# A nanobody against MLP328, swap by swap

Let's begin with the surface that our nanobody covered: a stretch of strand near the target's N-terminus, together with a nearby helix and the loop leading into it. The patch offered backbone groups for hydrogen bonding, nonpolar side chains and charges of both signs. It belonged to MLP-like protein 328 (MLP328) from Arabidopsis thaliana.

The target sequence was: MATSGTYVTEVPLKGSAEKHYKRWRSENHLFPDAIGHHIQGVTIHDGEWDSHGAIKIWNYTCDGKPEVFKERREIDDENMAVTFRGLEGHVMEQLKVYDVIFQFIQKSPDDIICKITMIWEKQNDDMPEPSNYMKFVKSLAADMDDHVLKA

The starting nanobody was: AVQLQASGGGFVQPGGSLRLSCAASGFTFSEYAMGWFRQAPGKEREFVSAISWSGDTTYYADSVKGRFTISRDNSKNTVYLQMNSLRAEDTATYYCAADEWIRYSSPKYYDYWGQGTQVTVSS

Co-folded model of the target and the binder:
Amino acid sequence: MATSGTYVTEVPLKGSAEKHYKRWRSENHLFPDAIGHHIQGVTIHDGEWDSHGAIKIWNYTCDGKPEVFKERREIDDENMAVTFRGLEGHVMEQLKVYDVIFQFIQKSPDDIICKITMIWEKQNDDMPEPSNYMKFVKSLAADMDDHVLKA
Amino acid sequence: AVQLQASGGGFVQPGGSLRLSCAASGFTFSEYAMGWFRQAPGKEREFVSAISWSGDTTYYADSVKGRFTISRDNSKNTVYLQMNSLRAEDTATYYCAADEWIRYSSPKYYDYWGQGTQVTVSS
């Protein structure tokens, strides 16, 4: 029987929730220049950079290993949340469900949080839980902070 | 050494209330998510509630929603569970646990666990 679960955490960030949200929602083409040690490339497979339902392919390095990930995103502008739904890639060899939600919440004029929710299901009981991918996505949010315009 | 000391359990009649406390030491409490779990004799340990490191995000099992409230006080390194409208089905040993993030579908993987406190709901 496959094992499934949900991880949730918060990453403290600075500046504007709207600008951080825009980066993750619409400006993934800026990721390699900003955090290129994590993300080496993002390409559009289907749709536009800012489209709900767009499909994008990510080339990234996790735990020193280059990987590829294909996701379809869902956009929720009312909550400033974007969901990346896993379609294909190295992570999908371990997981049959891998959905990551990034939500940006303004706490004060200069302080925001990125709430990260990871919903997952293993391919089988022998696969590890995706703790390494949770650490990875937390680091993406934290490291992108310095590359988003403040105020 | 990490310690999680749960307290506040006891005997209570159906419909009553109890407040559980879990005092933490040996780690940076303000950086950890906290959870409450319970286990009745002969049953698997089950998720009850969890709270993020900031206190801003809370989760509850469906069986306790509207009756239980989780909270934390980072200045006292303590997490609380206010249990109202208690039922016989709530009888269990209650455990607190700590981890880097909330895990409410994989309870056995929390980094740190307390010893537990007994809650008995009986007329």

Every structure and outcome here was predicted by computer, and none was tested at the bench. Residues were numbered sequentially along each chain, without an antibody scheme.

At the start, the binder's CDR2 loop surrounded target Glu10 with hydrogen bonds from Ser52, Trp53, Ser54 and Thr57. In its CDR3 loop, Trp101 lay between the target's strand and helix, Ile102 paired backbones with target Val8, and Ser106 and Tyr109 reached target Glu129. A script chose the swaps, applying each trial's set to the running best.

## Trial 1: p.Thr57Tyr and p.Trp101Leu

Combining p.Thr57Tyr in CDR2 with p.Trp101Leu in CDR3 gave a far poorer predicted binder. Binder Thr57 had hydrogen-bonded to target Glu10, while binder Trp101 had rested against target Tyr7, Thr9, Ser131, Met134, Lys135 and Lys138. The new complex was too uncertain to interpret. Leucine may have been too small to replace the indole, or tyrosine too long to replace threonine. The starting design remained the running best.

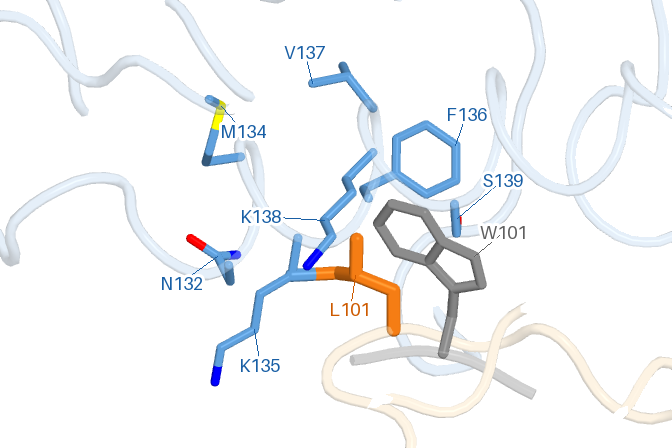
The p.Trp101Leu swap, with the old binder laid onto the new pose, the old side chain gray, the new one orange, and target residues including Met134, Lys135 and Lys138 blue. Only one of the repeated predictions is pictured each time, with dashes for its possible hydrogen bonds; a bond that most other predictions lack is treated as absent in the text.

## Trial 2: p.Ser52Thr and p.Tyr109Glu

With p.Ser52Thr in CDR2 and p.Tyr109Glu in CDR3, predicted affinity increased. Binder Thr52 kept the hydrogen bond to target Glu10 and, with its extra methyl group, also nestled against it. Binder Glu109 leaned on target Glu129 as tyrosine had, although this brought negative charges together. Elsewhere, binder Tyr104 gained a backbone hydrogen bond with target Thr6. Perhaps the gains outweighed the repulsion. Both swaps were carried forward.

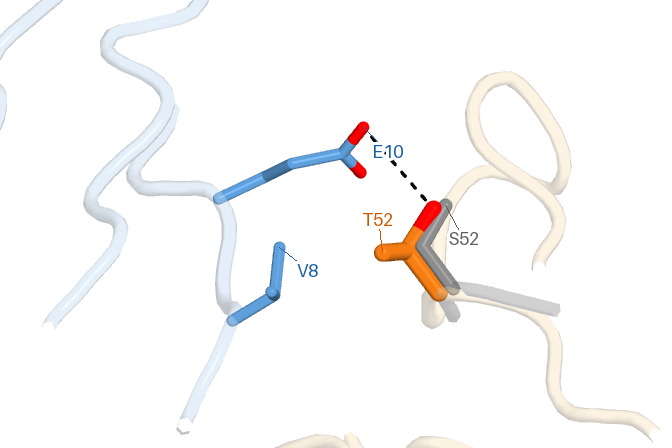
The p.Ser52Thr swap beside target Val8 and Glu10.

## Trial 3: p.Trp53Asn, p.Trp101Tyr, p.Ile102Tyr and p.Ser106Asn

The set p.Trp53Asn, p.Trp101Tyr, p.Ile102Tyr and p.Ser106Asn was disfavored by the calculation. Binder Asn53 held on to target Glu10 but no longer reached Pro12. Binder Tyr101 gained a hydrogen bond to the backbone of target Lys135, yet gave up Ser131 and Lys138 on that helix. Binder Tyr102 preserved the contacts with target Val8, whereas binder Asn106 lost the hydrogen bond to target Glu129.

Elsewhere, binder Glu31 gained a salt bridge with target Lys138, and binder Arg103 lost hydrogen bonds to target Tyr7 and Ser131. Shrinking both tryptophans plausibly cost useful surface, though no swap was isolated. None was kept.

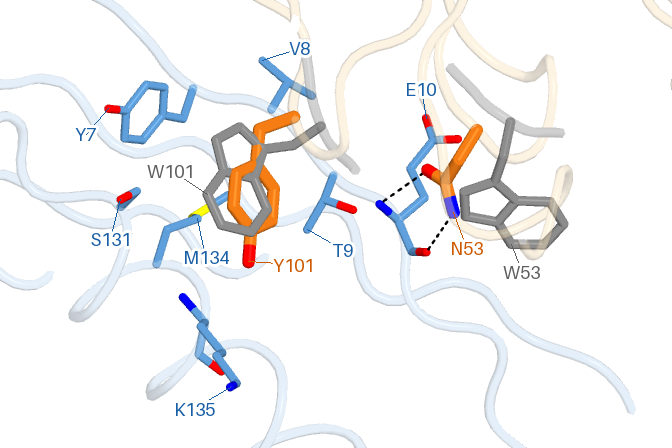
The p.Trp101Tyr and p.Trp53Asn swaps, with target residues including Tyr7, Glu10, Met134 and Lys135.

## Trial 4: p.Trp53Tyr, p.Thr57Met, p.Trp101Leu and p.Ser106Phe

Predicted affinity decreased sharply with p.Trp53Tyr, p.Thr57Met, p.Trp101Leu and p.Ser106Phe. The nanobody could not be placed reliably, so consider what it gave up. Its Thr57 and Ser106 had hydrogen-bonded to target Glu10 and Glu129, and their replacements had no hydroxyl to offer. The indoles covering target Pro12 and the helix were also gone. As in trial 1, leucine at binder position 101 was only one suspect. The running best stood.

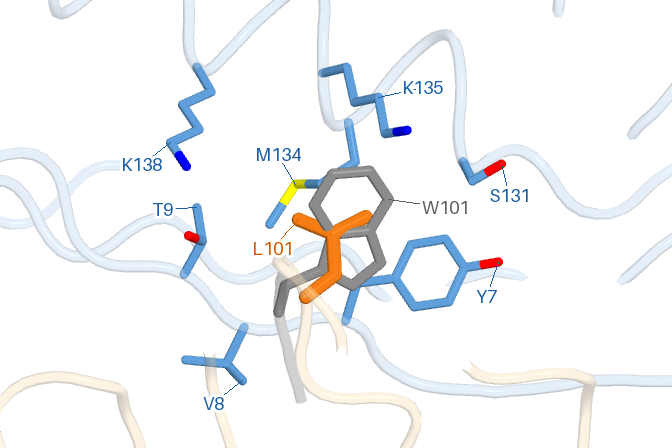
The p.Trp101Leu swap among target residues including Tyr7, Thr9, Met134 and Lys138.

## Trial 5: p.Thr52Ser, p.Tyr104Leu, p.Ser105Asn and p.Lys108Asp

The design carrying p.Thr52Ser, p.Tyr104Leu, p.Ser105Asn and p.Lys108Asp was expected to be a much stronger binder. Back at serine, binder position 52 still hydrogen-bonded to target Glu10. In CDR3, Leu104 retained both the backbone pairing and the packing with target Thr6, so neither required a ring. Binder Asn105 settled against target Gly5, which serine had only grazed. Binder Asp108 brushed target Met1, where lysine had found no lasting partner.

These modest changes did not readily explain so large a gain. All four swaps entered the running best.

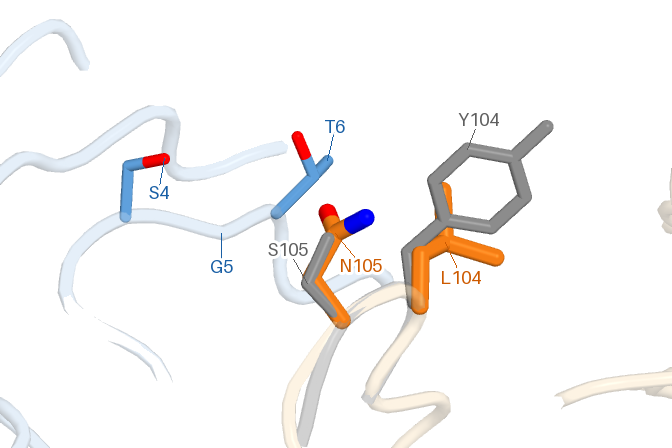
The p.Ser105Asn and p.Tyr104Leu swaps alongside target Ser4, Gly5 and Thr6.

## Trial 6: p.Ile102Trp

On its own, p.Ile102Trp was predicted to be very harmful. Binder Ile102 had lain against target Val8 while their backbones hydrogen-bonded, and with tryptophan no trustworthy arrangement emerged. Here the blame fell on a single swap. Tyrosine had preserved these contacts in trial 3, so a ring could fit in some settings, but the larger indole may have obstructed the strand pairing. Isoleucine stayed.

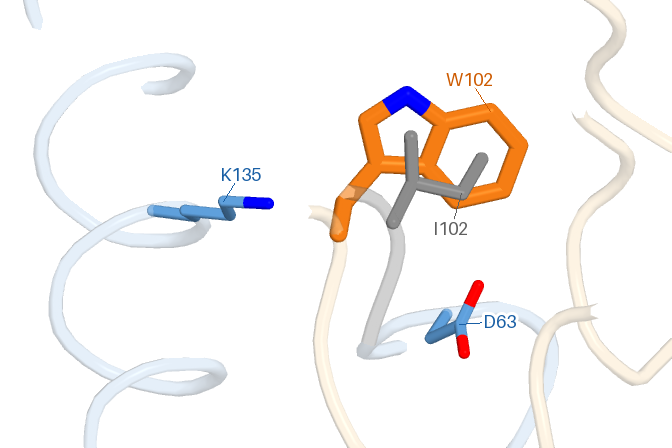
The p.Ile102Trp swap, with the old binder laid onto the new pose, near target Asp63 and Lys135.

## Trial 7: p.Glu100Asp and p.Ile102Tyr

The CDR3 pair p.Glu100Asp and p.Ile102Tyr was strongly disfavored by the calculation. Binder Glu100 had only skimmed target Thr9, Lys135 and Lys138, while binder Ile102 had held target Val8. The new contacts could not be read with confidence. Losing a branched, strand-friendly side chain may have mattered, though tyrosine's fit in trial 3 suggested that context did too. Both swaps were dropped.

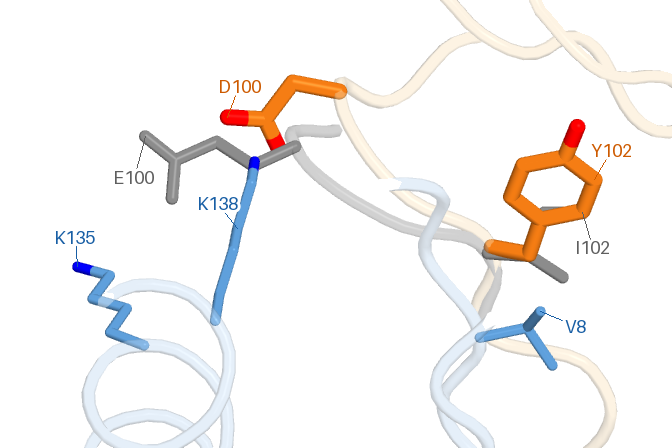
The p.Ile102Tyr and p.Glu100Asp swaps with target Val8, Lys135 and Lys138.

## Trial 8: p.Asn105Gly and p.Glu109Gln

Together, p.Asn105Gly and p.Glu109Gln made a better predicted binder. Binder Gly105 gave up the packing on target Gly5, leaving faint contact with target Ala2 and Ser4. Binder Gln109 stayed against target Glu129 without glutamate's negative charge. Relief of repulsion was a reasonable explanation, although glutamate had arrived in a favored pair, and glycine's flexibility could also have helped. This became the running best.

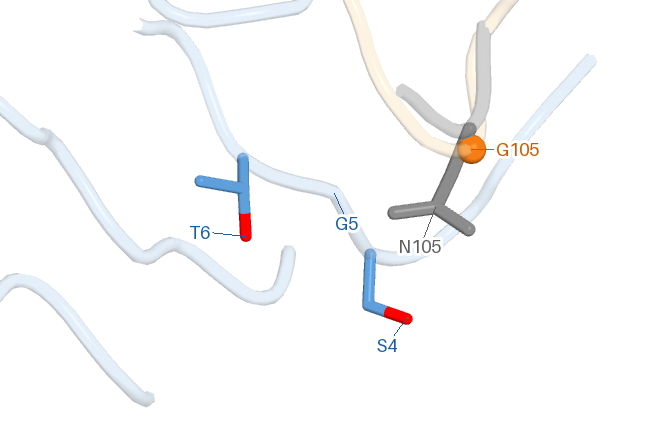
The p.Asn105Gly swap next to target Ser4, Gly5 and Thr6.

## Trial 9: p.Trp53Asn, p.Glu100Asp and p.Gln109His

After p.Trp53Asn, p.Glu100Asp and p.Gln109His, the nanobody was expected to be a weaker binder. Its Asn53 kept the bond to the backbone of target Glu10 but lost tryptophan's packing against target Glu10, Pro12 and Ile113. Binder Thr57 switched from target Glu10 to Lys115. New hydrogen bonds, from binder Asp100 to target Thr9 and from binder His109 to target Glu129, apparently did not compensate. The missing indole was a plausible cause, and the set was discarded.

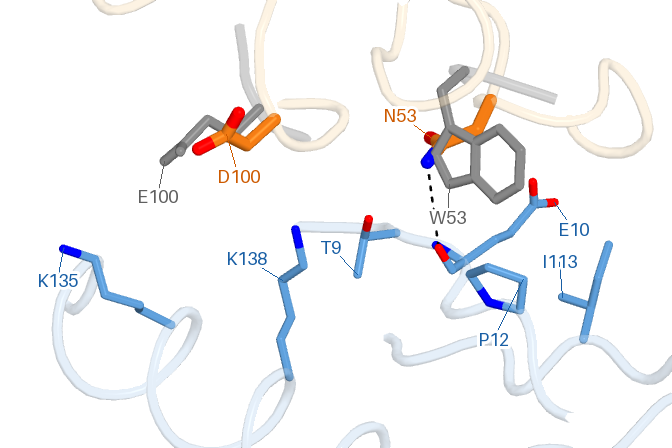
The p.Trp53Asn and p.Glu100Asp swaps, with target residues including Thr9, Glu10, Pro12 and Ile113.

## Trial 10: p.Trp53Tyr and p.Ser54Asn

The neighboring CDR2 swaps p.Trp53Tyr and p.Ser54Asn were predicted to be harmful. Binder Tyr53 still covered target Glu10 and Pro12, but lost target Ile113 and the hydrogen bond to the Glu10 backbone. Binder Asn54 bonded to that glutamate as serine had. Farther away, binder Trp101 left target Lys138, and binder Arg103 lost its salt bridge with target Glu129.

Notice the pattern at binder position 53: asparagine had kept the hydrogen bond, tyrosine most of the packing, and tryptophan both. That may have been its advantage, although it was never swapped alone. The running best was unchanged.

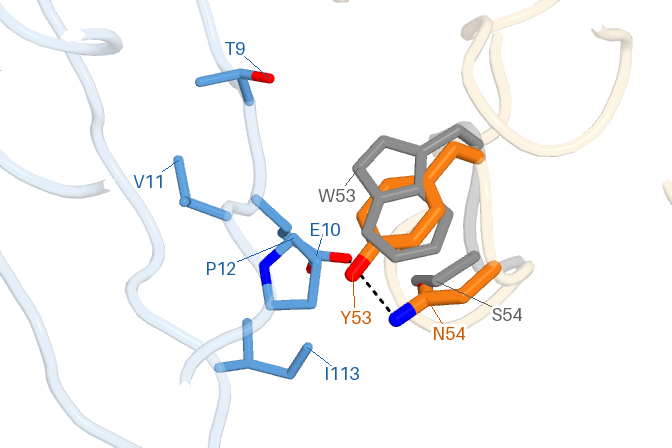
The p.Trp53Tyr and p.Ser54Asn swaps near target residues including Glu10, Pro12 and Ile113.

## Trial 11: p.Ser30Asp, p.Glu31Asp and p.Pro107Phe

With p.Ser30Asp and p.Glu31Asp in CDR1 and p.Pro107Phe in CDR3, predicted affinity increased slightly. None of these positions touched the target consistently, before or after. Binder Asp108 came near the like-charged target Glu129, binder Gln109 loosened from that residue, and binder Arg103 lost a hydrogen bond to target Ser131. The contacts did not explain the small gain, but all three swaps were carried forward.

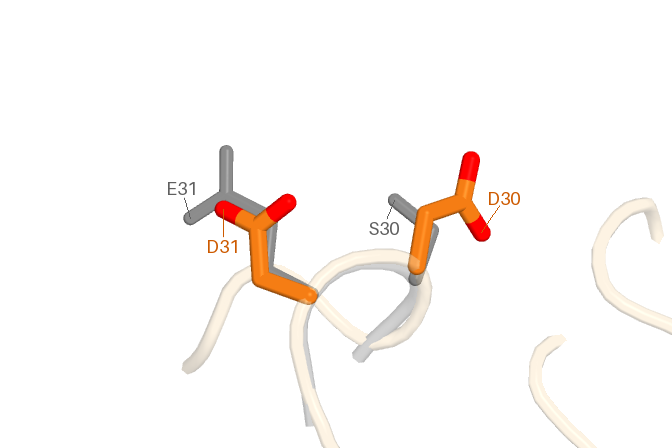
The p.Ser30Asp and p.Glu31Asp swaps, with no target residue close enough to draw.

## Trial 12: p.Asp31Glu and p.Phe107Trp

The swaps p.Asp31Glu and p.Phe107Trp left predicted affinity about the same. Both conserved their chemistry, and neither position had a regular target partner in either design. Binder Arg103 regained its bond to target Ser131, and binder Gln109 its packing on target Glu129, without evident benefit. Neither swap was kept.

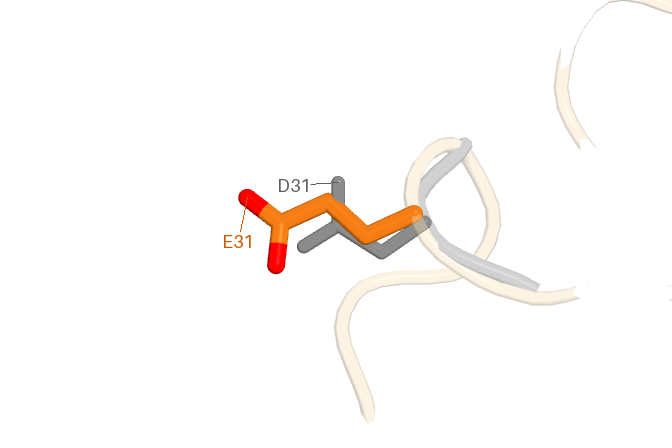
The p.Asp31Glu swap, with no target residue near enough to appear.

## Trial 13: p.Gln109Asn

The single swap p.Gln109Asn was predicted to be harmless, with no real gain. Binder Gln109 had made only glancing contact with target Glu129, whereas the shorter amide hydrogen-bonded to it. Binder Asp108 also no longer sat close to that charge. Tidier contacts, then, did not guarantee a better prediction. Glutamine remained.

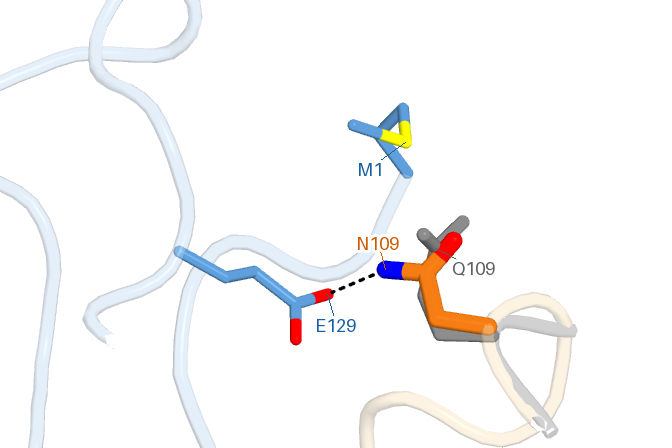
The p.Gln109Asn swap with target Met1 and Glu129.

## Trial 14: p.Ser52Asn, p.Ser54Arg and p.Ile102Asp

Introducing p.Ser52Asn, p.Ser54Arg and p.Ile102Asp produced a much poorer predicted binder. Both binder serines had hydrogen-bonded to target Glu10, and binder Ile102 had sat against target Val8. No dependable picture of the new interface emerged. Larger side chains may have crowded the glutamate despite arginine's complementary charge, or aspartate may have been ill suited to the nonpolar valine. The swaps were set aside.

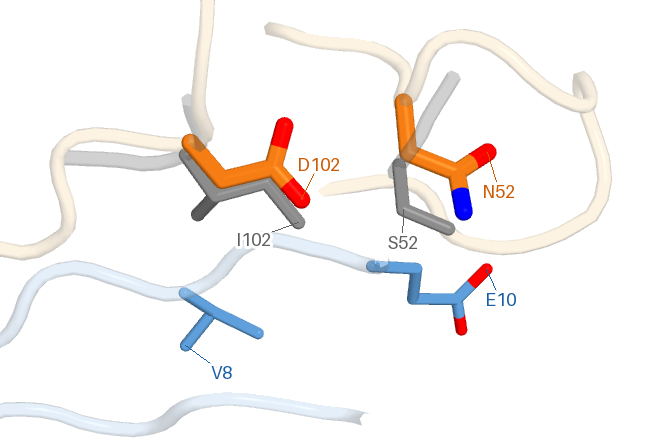
The p.Ile102Asp and p.Ser52Asn swaps beside target Val8 and Glu10.

## The overall best and its swaps

The overall best came from trial 11 and was a far better predicted binder than the start, with a confidently modelled interface. Its net swaps were p.Ser30Asp, p.Glu31Asp, p.Tyr104Leu, p.Ser105Gly, p.Pro107Phe, p.Lys108Asp and p.Tyr109Gln.

Its sequence was: AVQLQASGGGFVQPGGSLRLSCAASGFTFDDYAMGWFRQAPGKEREFVSAISWSGDTTYYADSVKGRFTISRDNSKNTVYLQMNSLRAEDTATYYCAADEWIRLGSFDQYDYWGQGTQVTVSS

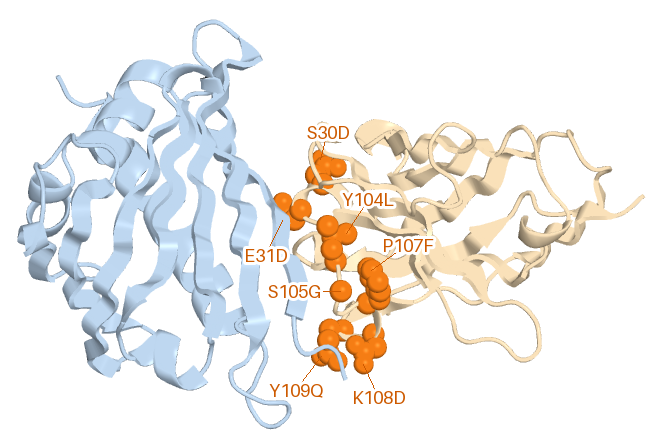
The whole final complex, with the target pale blue, the binder pale orange and side chains that differ from the start as orange spheres.

So what did this target want from a binder? In CDR2, the predictions favored small hydroxyl side chains at positions 52, 54 and 57 around target Glu10, with binder Trp53 bonding to that residue's backbone and covering target Pro12. Binder Asp56 formed a salt bridge with target Lys107, and binder Tyr59 rested on target Val8, though neither was varied.

In CDR3, they favored the broad ring of Trp101 between strand and helix, followed by the aliphatic Ile102 and Leu104, whose backbones paired with target Val8 and Thr6. Binder Arg103 lay against target Tyr7 and offered a positive charge to target Glu129, which also accepted a hydrogen bond from binder Ser106. Either neutral amide served at binder position 109.

The changes to avoid, by these predictions, were tryptophan at binder position 102 and, on evidence from combined swaps only, tyrosine or aspartate there, replacement of Trp53 or Trp101, and larger side chains at 54, 57 or 106. Every favored trial left those residues intact and included a change within binder positions 104 to 109.